Single swaps in a minibinder against ATP synthase subunit delta

The target was subunit delta of ATP synthase from a Nitrospirota bacterium, possibly just one domain of the protein.

Target sequence: MHIWYGENELKETSVARRYAKAFTQKYNEPALLDTMSAQLKEFAEVFDRAKILRAVLLHPAVDPEEKQSALKEIARALNASEQTAEVLSHLLKKGRLPLVKLVAGEFEKISNNILGRVRVEVTTAALISDSDRKILADKLTAVSGKEAVIEHKVDPSLVGGIVARIGSVIYDGSIKNQLKALRAGIE

Starting binder, 63 residues: MTEEEMEELEEEALEKLEELEEKYKKGKIDYKEYRKLVRKVLKSFKNKIDLEKYFKFIKKNYN

Predicted structure:
Amino acid sequence: MHIWYGENELKETSVARRYAKAFTQKYNEPALLDTMSAQLKEFAEVFDRAKILRAVLLHPAVDPEEKQSALKEIARALNASEQTAEVLSHLLKKGRLPLVKLVAGEFEKISNNILGRVRVEVTTAALISDSDRKILADKLTAVSGKEAVIEHKVDPSLVGGIVARIGSVIYDGSIKNQLKALRAGIE
Amino acid sequence: MTEEEMEELEEEALEKLEELEEKYKKGKIDYKEYRKLVRKVLKSFKNKIDLEKYFKFIKKNYN
């Protein structure tokens, strides 16, 4: 097997980011960005799960026109927008469809930035209620200046408190660390 | 078509593709015949499957 499989994850992310950047520049309407982001993620999940569909789209025995026709049918069955179908068709034409999961992730990151949103990873020792989740999102929005979109994880090894991560910045309320940035941003 | 029938159809298609690949690797068929047979398997699957029901099934399992 070729050694560049698995060894080039950083290169693949960089390639995916360039595609995502180009696509978000071409399809730059806010409502369209949300729609496309959701649909690309949906396709990536189906592509990951459906081995036989990957075979139809990627097998060298299938002609390029047949692959494009199959992709169009798949996109239609998923109720994908024309713009999402165009992105997928382009990736297929360039031999980059296997990167669709990475492209979807980068597309979402860029779209959130354009839309004034920030993804916040929140880790707690136990599950939190929906009302606590809303309160946390409101506080993190106030601190960051952007609409906070919470991704919640449970880590029972935490000794009480909450750890929130925005990009590379960590806001830690656990015994081991302090939530200095949250207190500073509020105050 | 039931979810079980769709799974069986997919498994059958994948098994056939594996068999064809092994035949090709062992030299029992050349590339031209391999390609022809692979396309036949994939076209047969595509004609039998209800894509909308198939994707609904796949998405159901993500929740």

The target's site was mostly helical, with a hydrophobic stretch formed by V46, I52, L53, A55, V56, I74, A77 and L78. It also included a loop from H59 to D63 and the acidic residues E42, E66 and E73. The binder met it with three helices. All structures and binding effects here were computed, not measured, and may be mistaken. Each mutant was compared with the parent sequence, meaning the best design at that point.

In the I58V mutant, the binder's predicted hold on the target was essentially unchanged. In helix 3, isoleucine had rested against target V46, R49 and A50, while the shorter valine reached only R49. Binder E10 also lost its hydrogen bond to the backbone of target I52. Neither loss seemed to matter much, and I58 stayed.

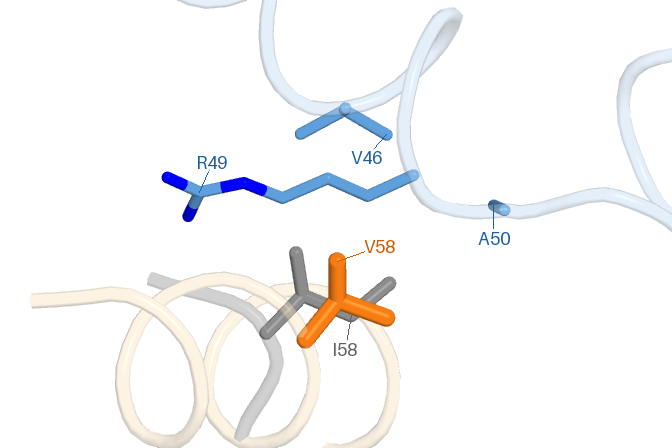
The I58V swap beside target V46, R49 and A50, with the old side chain in gray, the new one in orange and target residues in blue. These views use one predicted model apiece and draw its polar contacts as dashes; the discussion ignores those that don't recur across predictions.

K46H was assessed, and the binder was predicted to perform like the parent sequence. The helix 2 lysine had formed a salt bridge with target E73. Histidine hydrogen-bonded to that glutamate and lay against both it and target A70, which may have made up for the lost charge pair. K46 was kept.

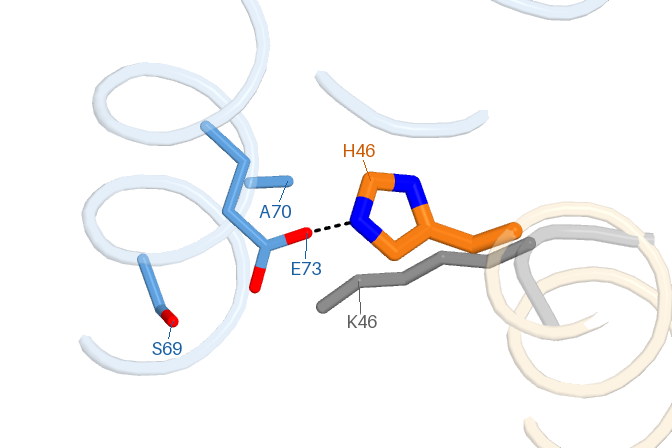
The K46H swap with target S69, A70 and E73.

The sequence containing R35W was predicted to bind the target far more loosely, and was dropped. Arginine in helix 2 had leaned on target A61, and tryptophan touched P60 as well. The binder's E10 hydrogen bond and the salt bridge from its R39 to target D63 both disappeared. A rigid, bulky ring may have fitted poorly against this loop, despite the added contact.

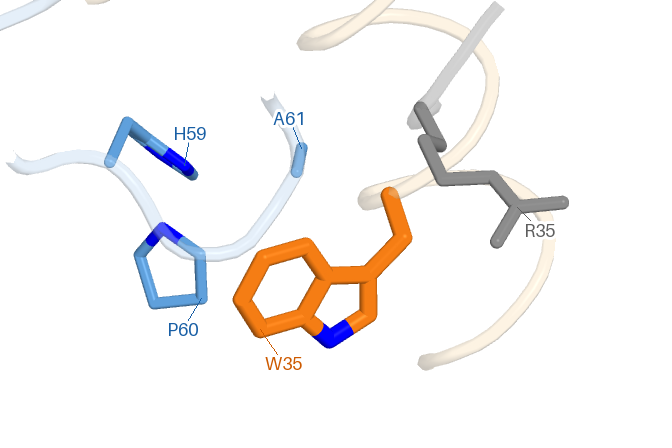
The R35W swap with target H59, P60 and A61.

In terms of predicted binding, L17D made the binder inferior to the parent sequence. The helix 1 leucine had only grazed target I52 and A55, whereas aspartate hydrogen-bonded to target H59. That bond probably did not repay the cost of putting a charge in largely nonpolar surroundings. L17 remained.

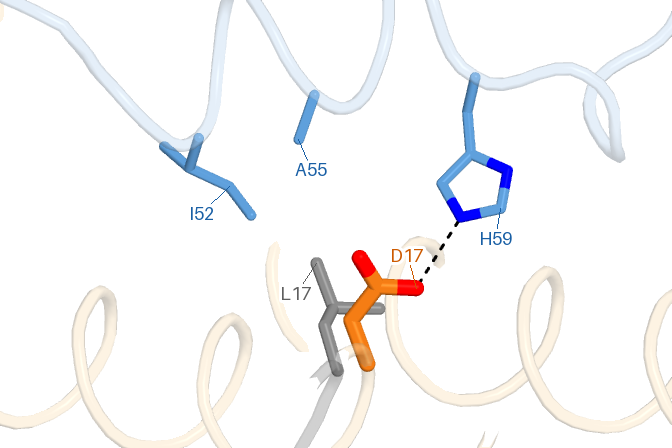
The L17D swap with target I52, A55 and H59.

In the R39Q mutant, modelled recognition of the target was intact. This helix 2 arginine had touched target A61 and formed salt bridges with D63 and E66. Neutral glutamine instead hydrogen-bonded to the A61 backbone, and the binder's E10 hydrogen bond was lost again. The salt bridges thus looked replaceable, but with no gain the swap was not adopted.

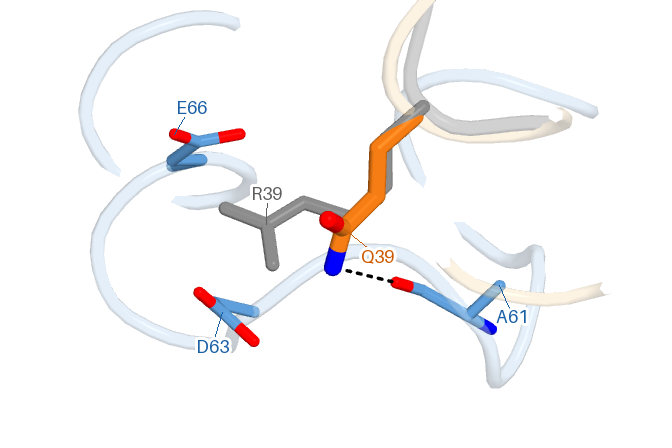
The R39Q swap with target A61, D63 and E66.

With F45L, the binder's computed hold on the target was weaker, so F45 stayed. Leucine touched target I52 from helix 2, as phenylalanine had. However, binder A13 and L42 lost contact with I52, and binder Y54 with target L53. The larger ring may have supported the packing of its neighbours.

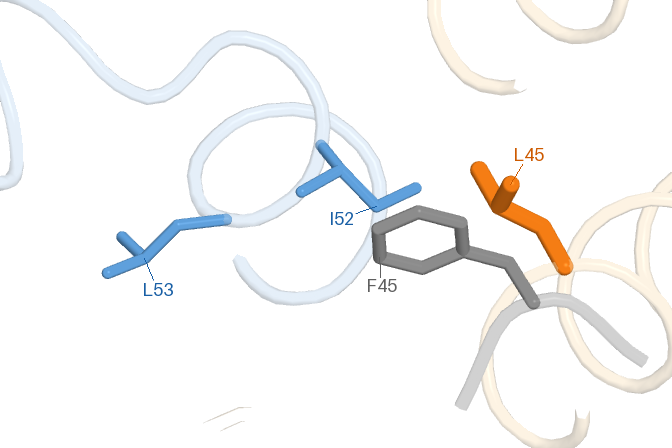
The F45L swap with target I52 and L53.

On assessment, L14V was expected to perform about as well as the parent sequence. Leucine in helix 1 had met target K51 and I52, and valine kept only I52. Binder L42 lost its contact with I52, while binder L51 gained one with target L53. A smaller hydrophobic side chain appeared sufficient, though L14 was retained.

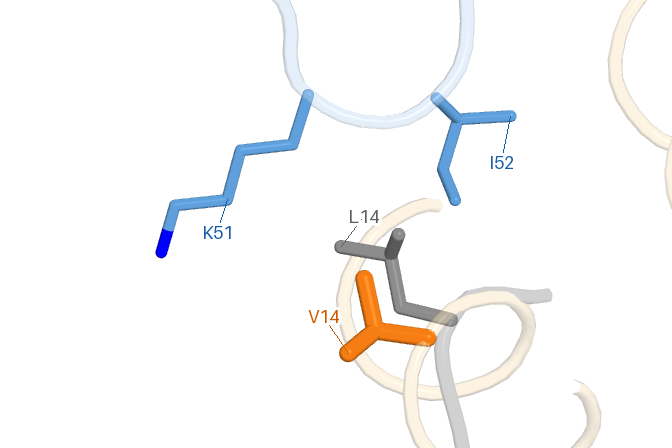
The L14V swap with target K51 and I52.

The sequence containing R35K bound the target with about the same tightness in the prediction. Lysine lay against target A61 just as arginine had, suggesting that a flexible, positive side chain suited this spot beside the loop. The binder's E10 hydrogen bond vanished here too, so its loss alone was unlikely to explain the tryptophan result. R35 was left in place.

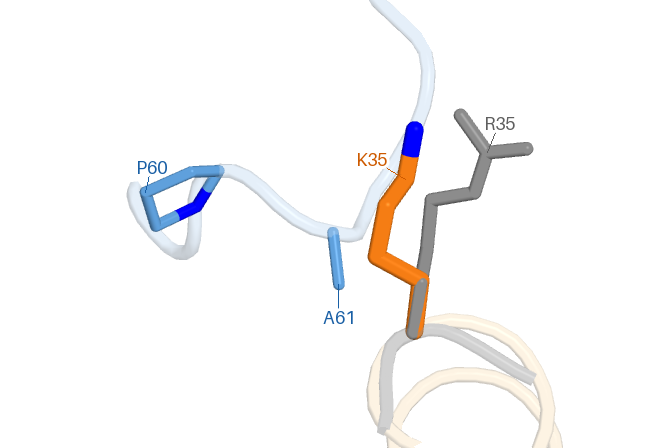
The R35K swap with target P60 and A61.

For binding the target, F45M was predicted to leave the binder inferior to the parent sequence, and it was discarded. Methionine preserved the contact with target I52, and binder L51 gained target L53, so the contacts did not explain the drop. Since leucine had also fallen short, the size or flat shape of phenylalanine probably mattered.

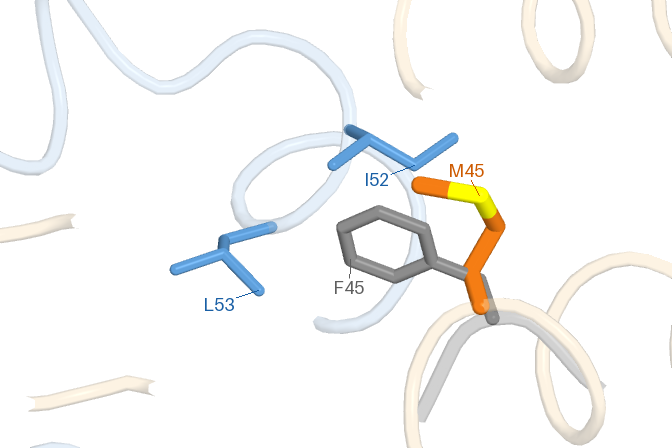
The F45M swap with target I52 and L53.

In the E52S mutant, predicted recognition of the target was preserved. The helix 3 glutamate had rested on target A77, while serine made no lasting contact with the target. Binder R39 also lost its salt bridge to target D63. The A77 contact seemed to contribute little from this position, and the parent sequence stood.

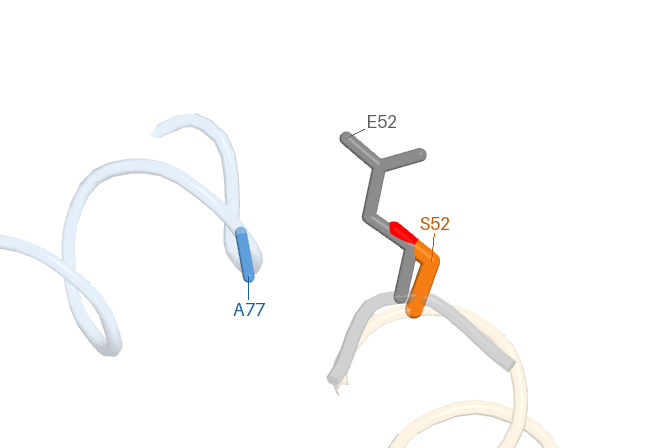
The E52S swap with target A77.

In the R39K mutant, the modelled hold on the target stayed about the same. Lysine kept the salt bridges to target D63 and E66 but gave up arginine's contact with A61. Together with glutamine, this suggested that several long polar side chains could serve here. R39 was kept.

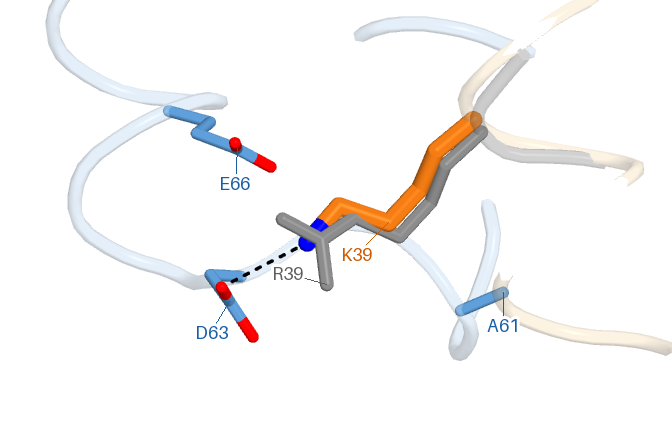
The R39K swap with target A61, D63 and E66.

Y54S was assessed, and the binder was predicted to underperform the parent sequence by a wide margin. Tyrosine in helix 3 had covered target A50 and L53. With serine, the binder could not be placed reliably on the target, so no new contacts could be read. Removing the ring likely took away a hydrophobic anchor, and the swap was rejected.

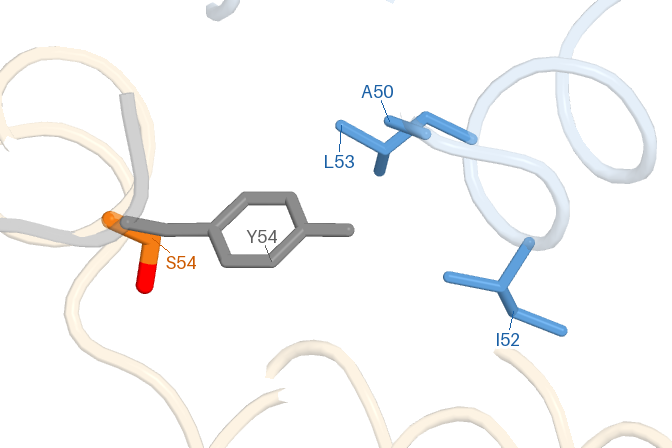
The Y54S swap with target A50, I52 and L53.

The sequence containing L42F was predicted to bind the target more tightly. From helix 2, leucine had reached target I52 and V56. Phenylalanine kept both and extended to A55, H59 and V62, apparently filling space between the target's helix and loop. Binder L51 gained target L53, while binder R39 lost its salt bridge to target D63. This mutant became the parent sequence.

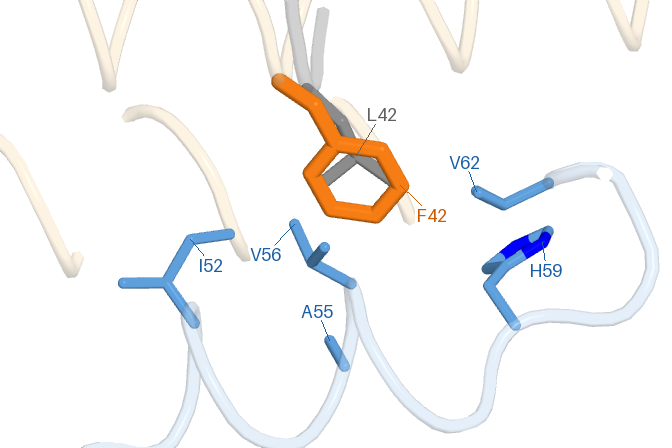
The L42F swap with target I52, A55, V56, H59 and V62.

In terms of computed binding, Y31N put the binder on par with the new parent sequence. The helix 2 tyrosine had hydrogen-bonded to the backbone of target P60, and the shorter asparagine held no persistent contact. That bond appeared dispensable, but the swap was not carried forward.

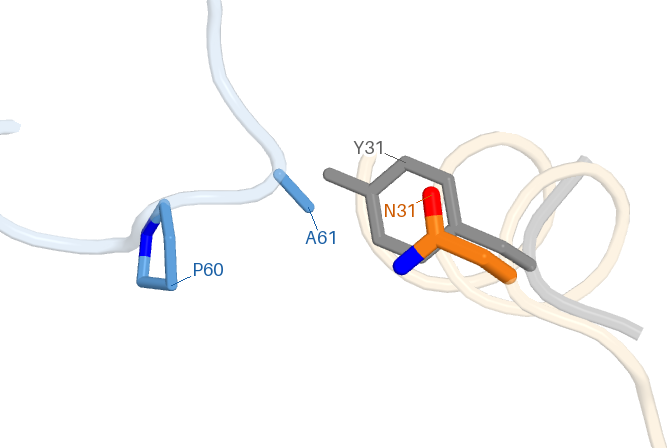
The Y31N swap with target P60 and A61.

In the F55I mutant, predicted recognition of the target was better. Phenylalanine in helix 3 had touched target V46, L53, I74, A77 and L78, whereas isoleucine met only I74 and L78. Binder L51 newly reached target I74, and binder R39 regained its salt bridge to target D63. The smaller, branched side chain may have let the helix settle more comfortably, though the contacts did not establish this. F55I joined L42F in the parent sequence.

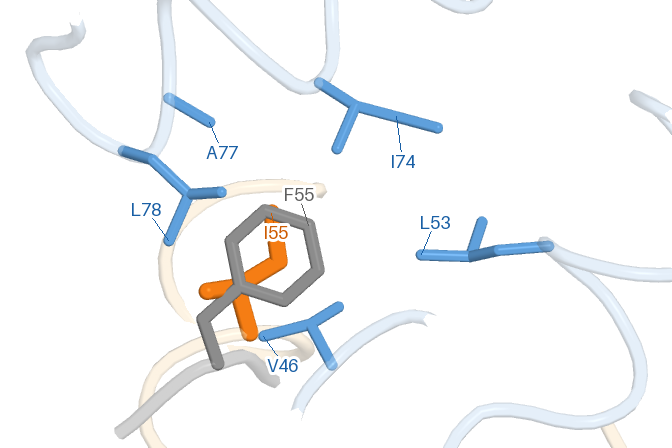
The F55I swap with target V46, L53, I74, A77 and L78.

In the E52K mutant, the binder's expected hold on the target was about unchanged. Lysine rested on target A77 as glutamate had, despite the reversed charge. As with serine, this pointed to a tolerant position, and E52 stayed.

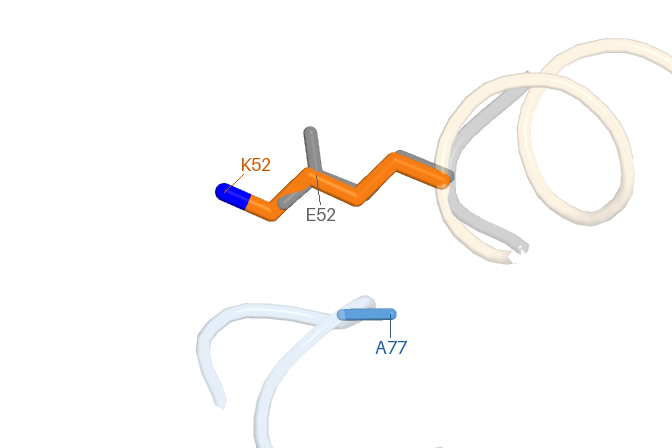
The E52K swap with target A77.

The best design overall was L42F/F55I, predicted to bind far better than the starting binder and modelled with a confident interface.

Final sequence: MTEEEMEELEEEALEKLEELEEKYKKGKIDYKEYRKLVRKVFKSFKNKIDLEKYIKFIKKNYN

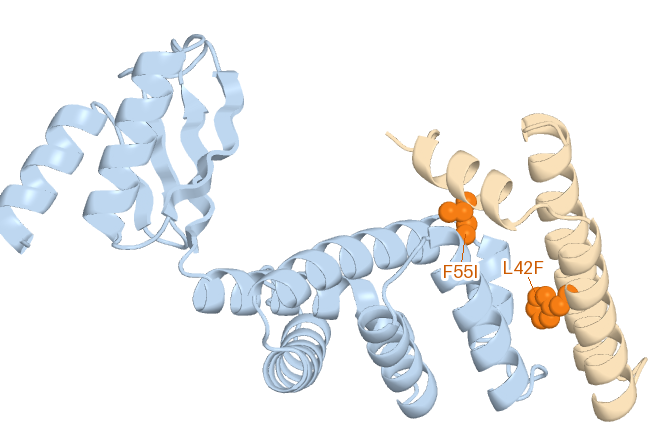
The final complex, with the target in pale blue, the binder in pale orange and the side chains that differ from the start as orange spheres.

The predictions favored a well-fitted hydrophobic core against this target. It was carried by aromatic residues at binder positions 42, 45 and 54: F42 spanning target I52, A55, V56, H59 and V62, F45 on I52, and Y54 on A50, I52 and L53. At binder position 55, facing target I74 and L78, isoleucine was preferred to phenylalanine, at least with F42 present. Fit therefore seemed to count for more than size or breadth of contact.

Around this core, the predictions allowed more freedom. Binder R35, R39 and K46 paired with target D63, E66 and E73 in the final model, but lysine served at 35, glutamine or lysine at 39, and histidine at 46. Binder positions 14 and 58 accepted valine, 31 accepted asparagine, and 52 took serine or lysine, each tested singly. Other contacts, such as binder Y34 with target H59 and binder K59 with target E42, were never probed by a swap. The changes the predictions disfavored in the binder were aspartate at 17, leucine or methionine at 45 and, most strongly, tryptophan at 35 and serine at 54.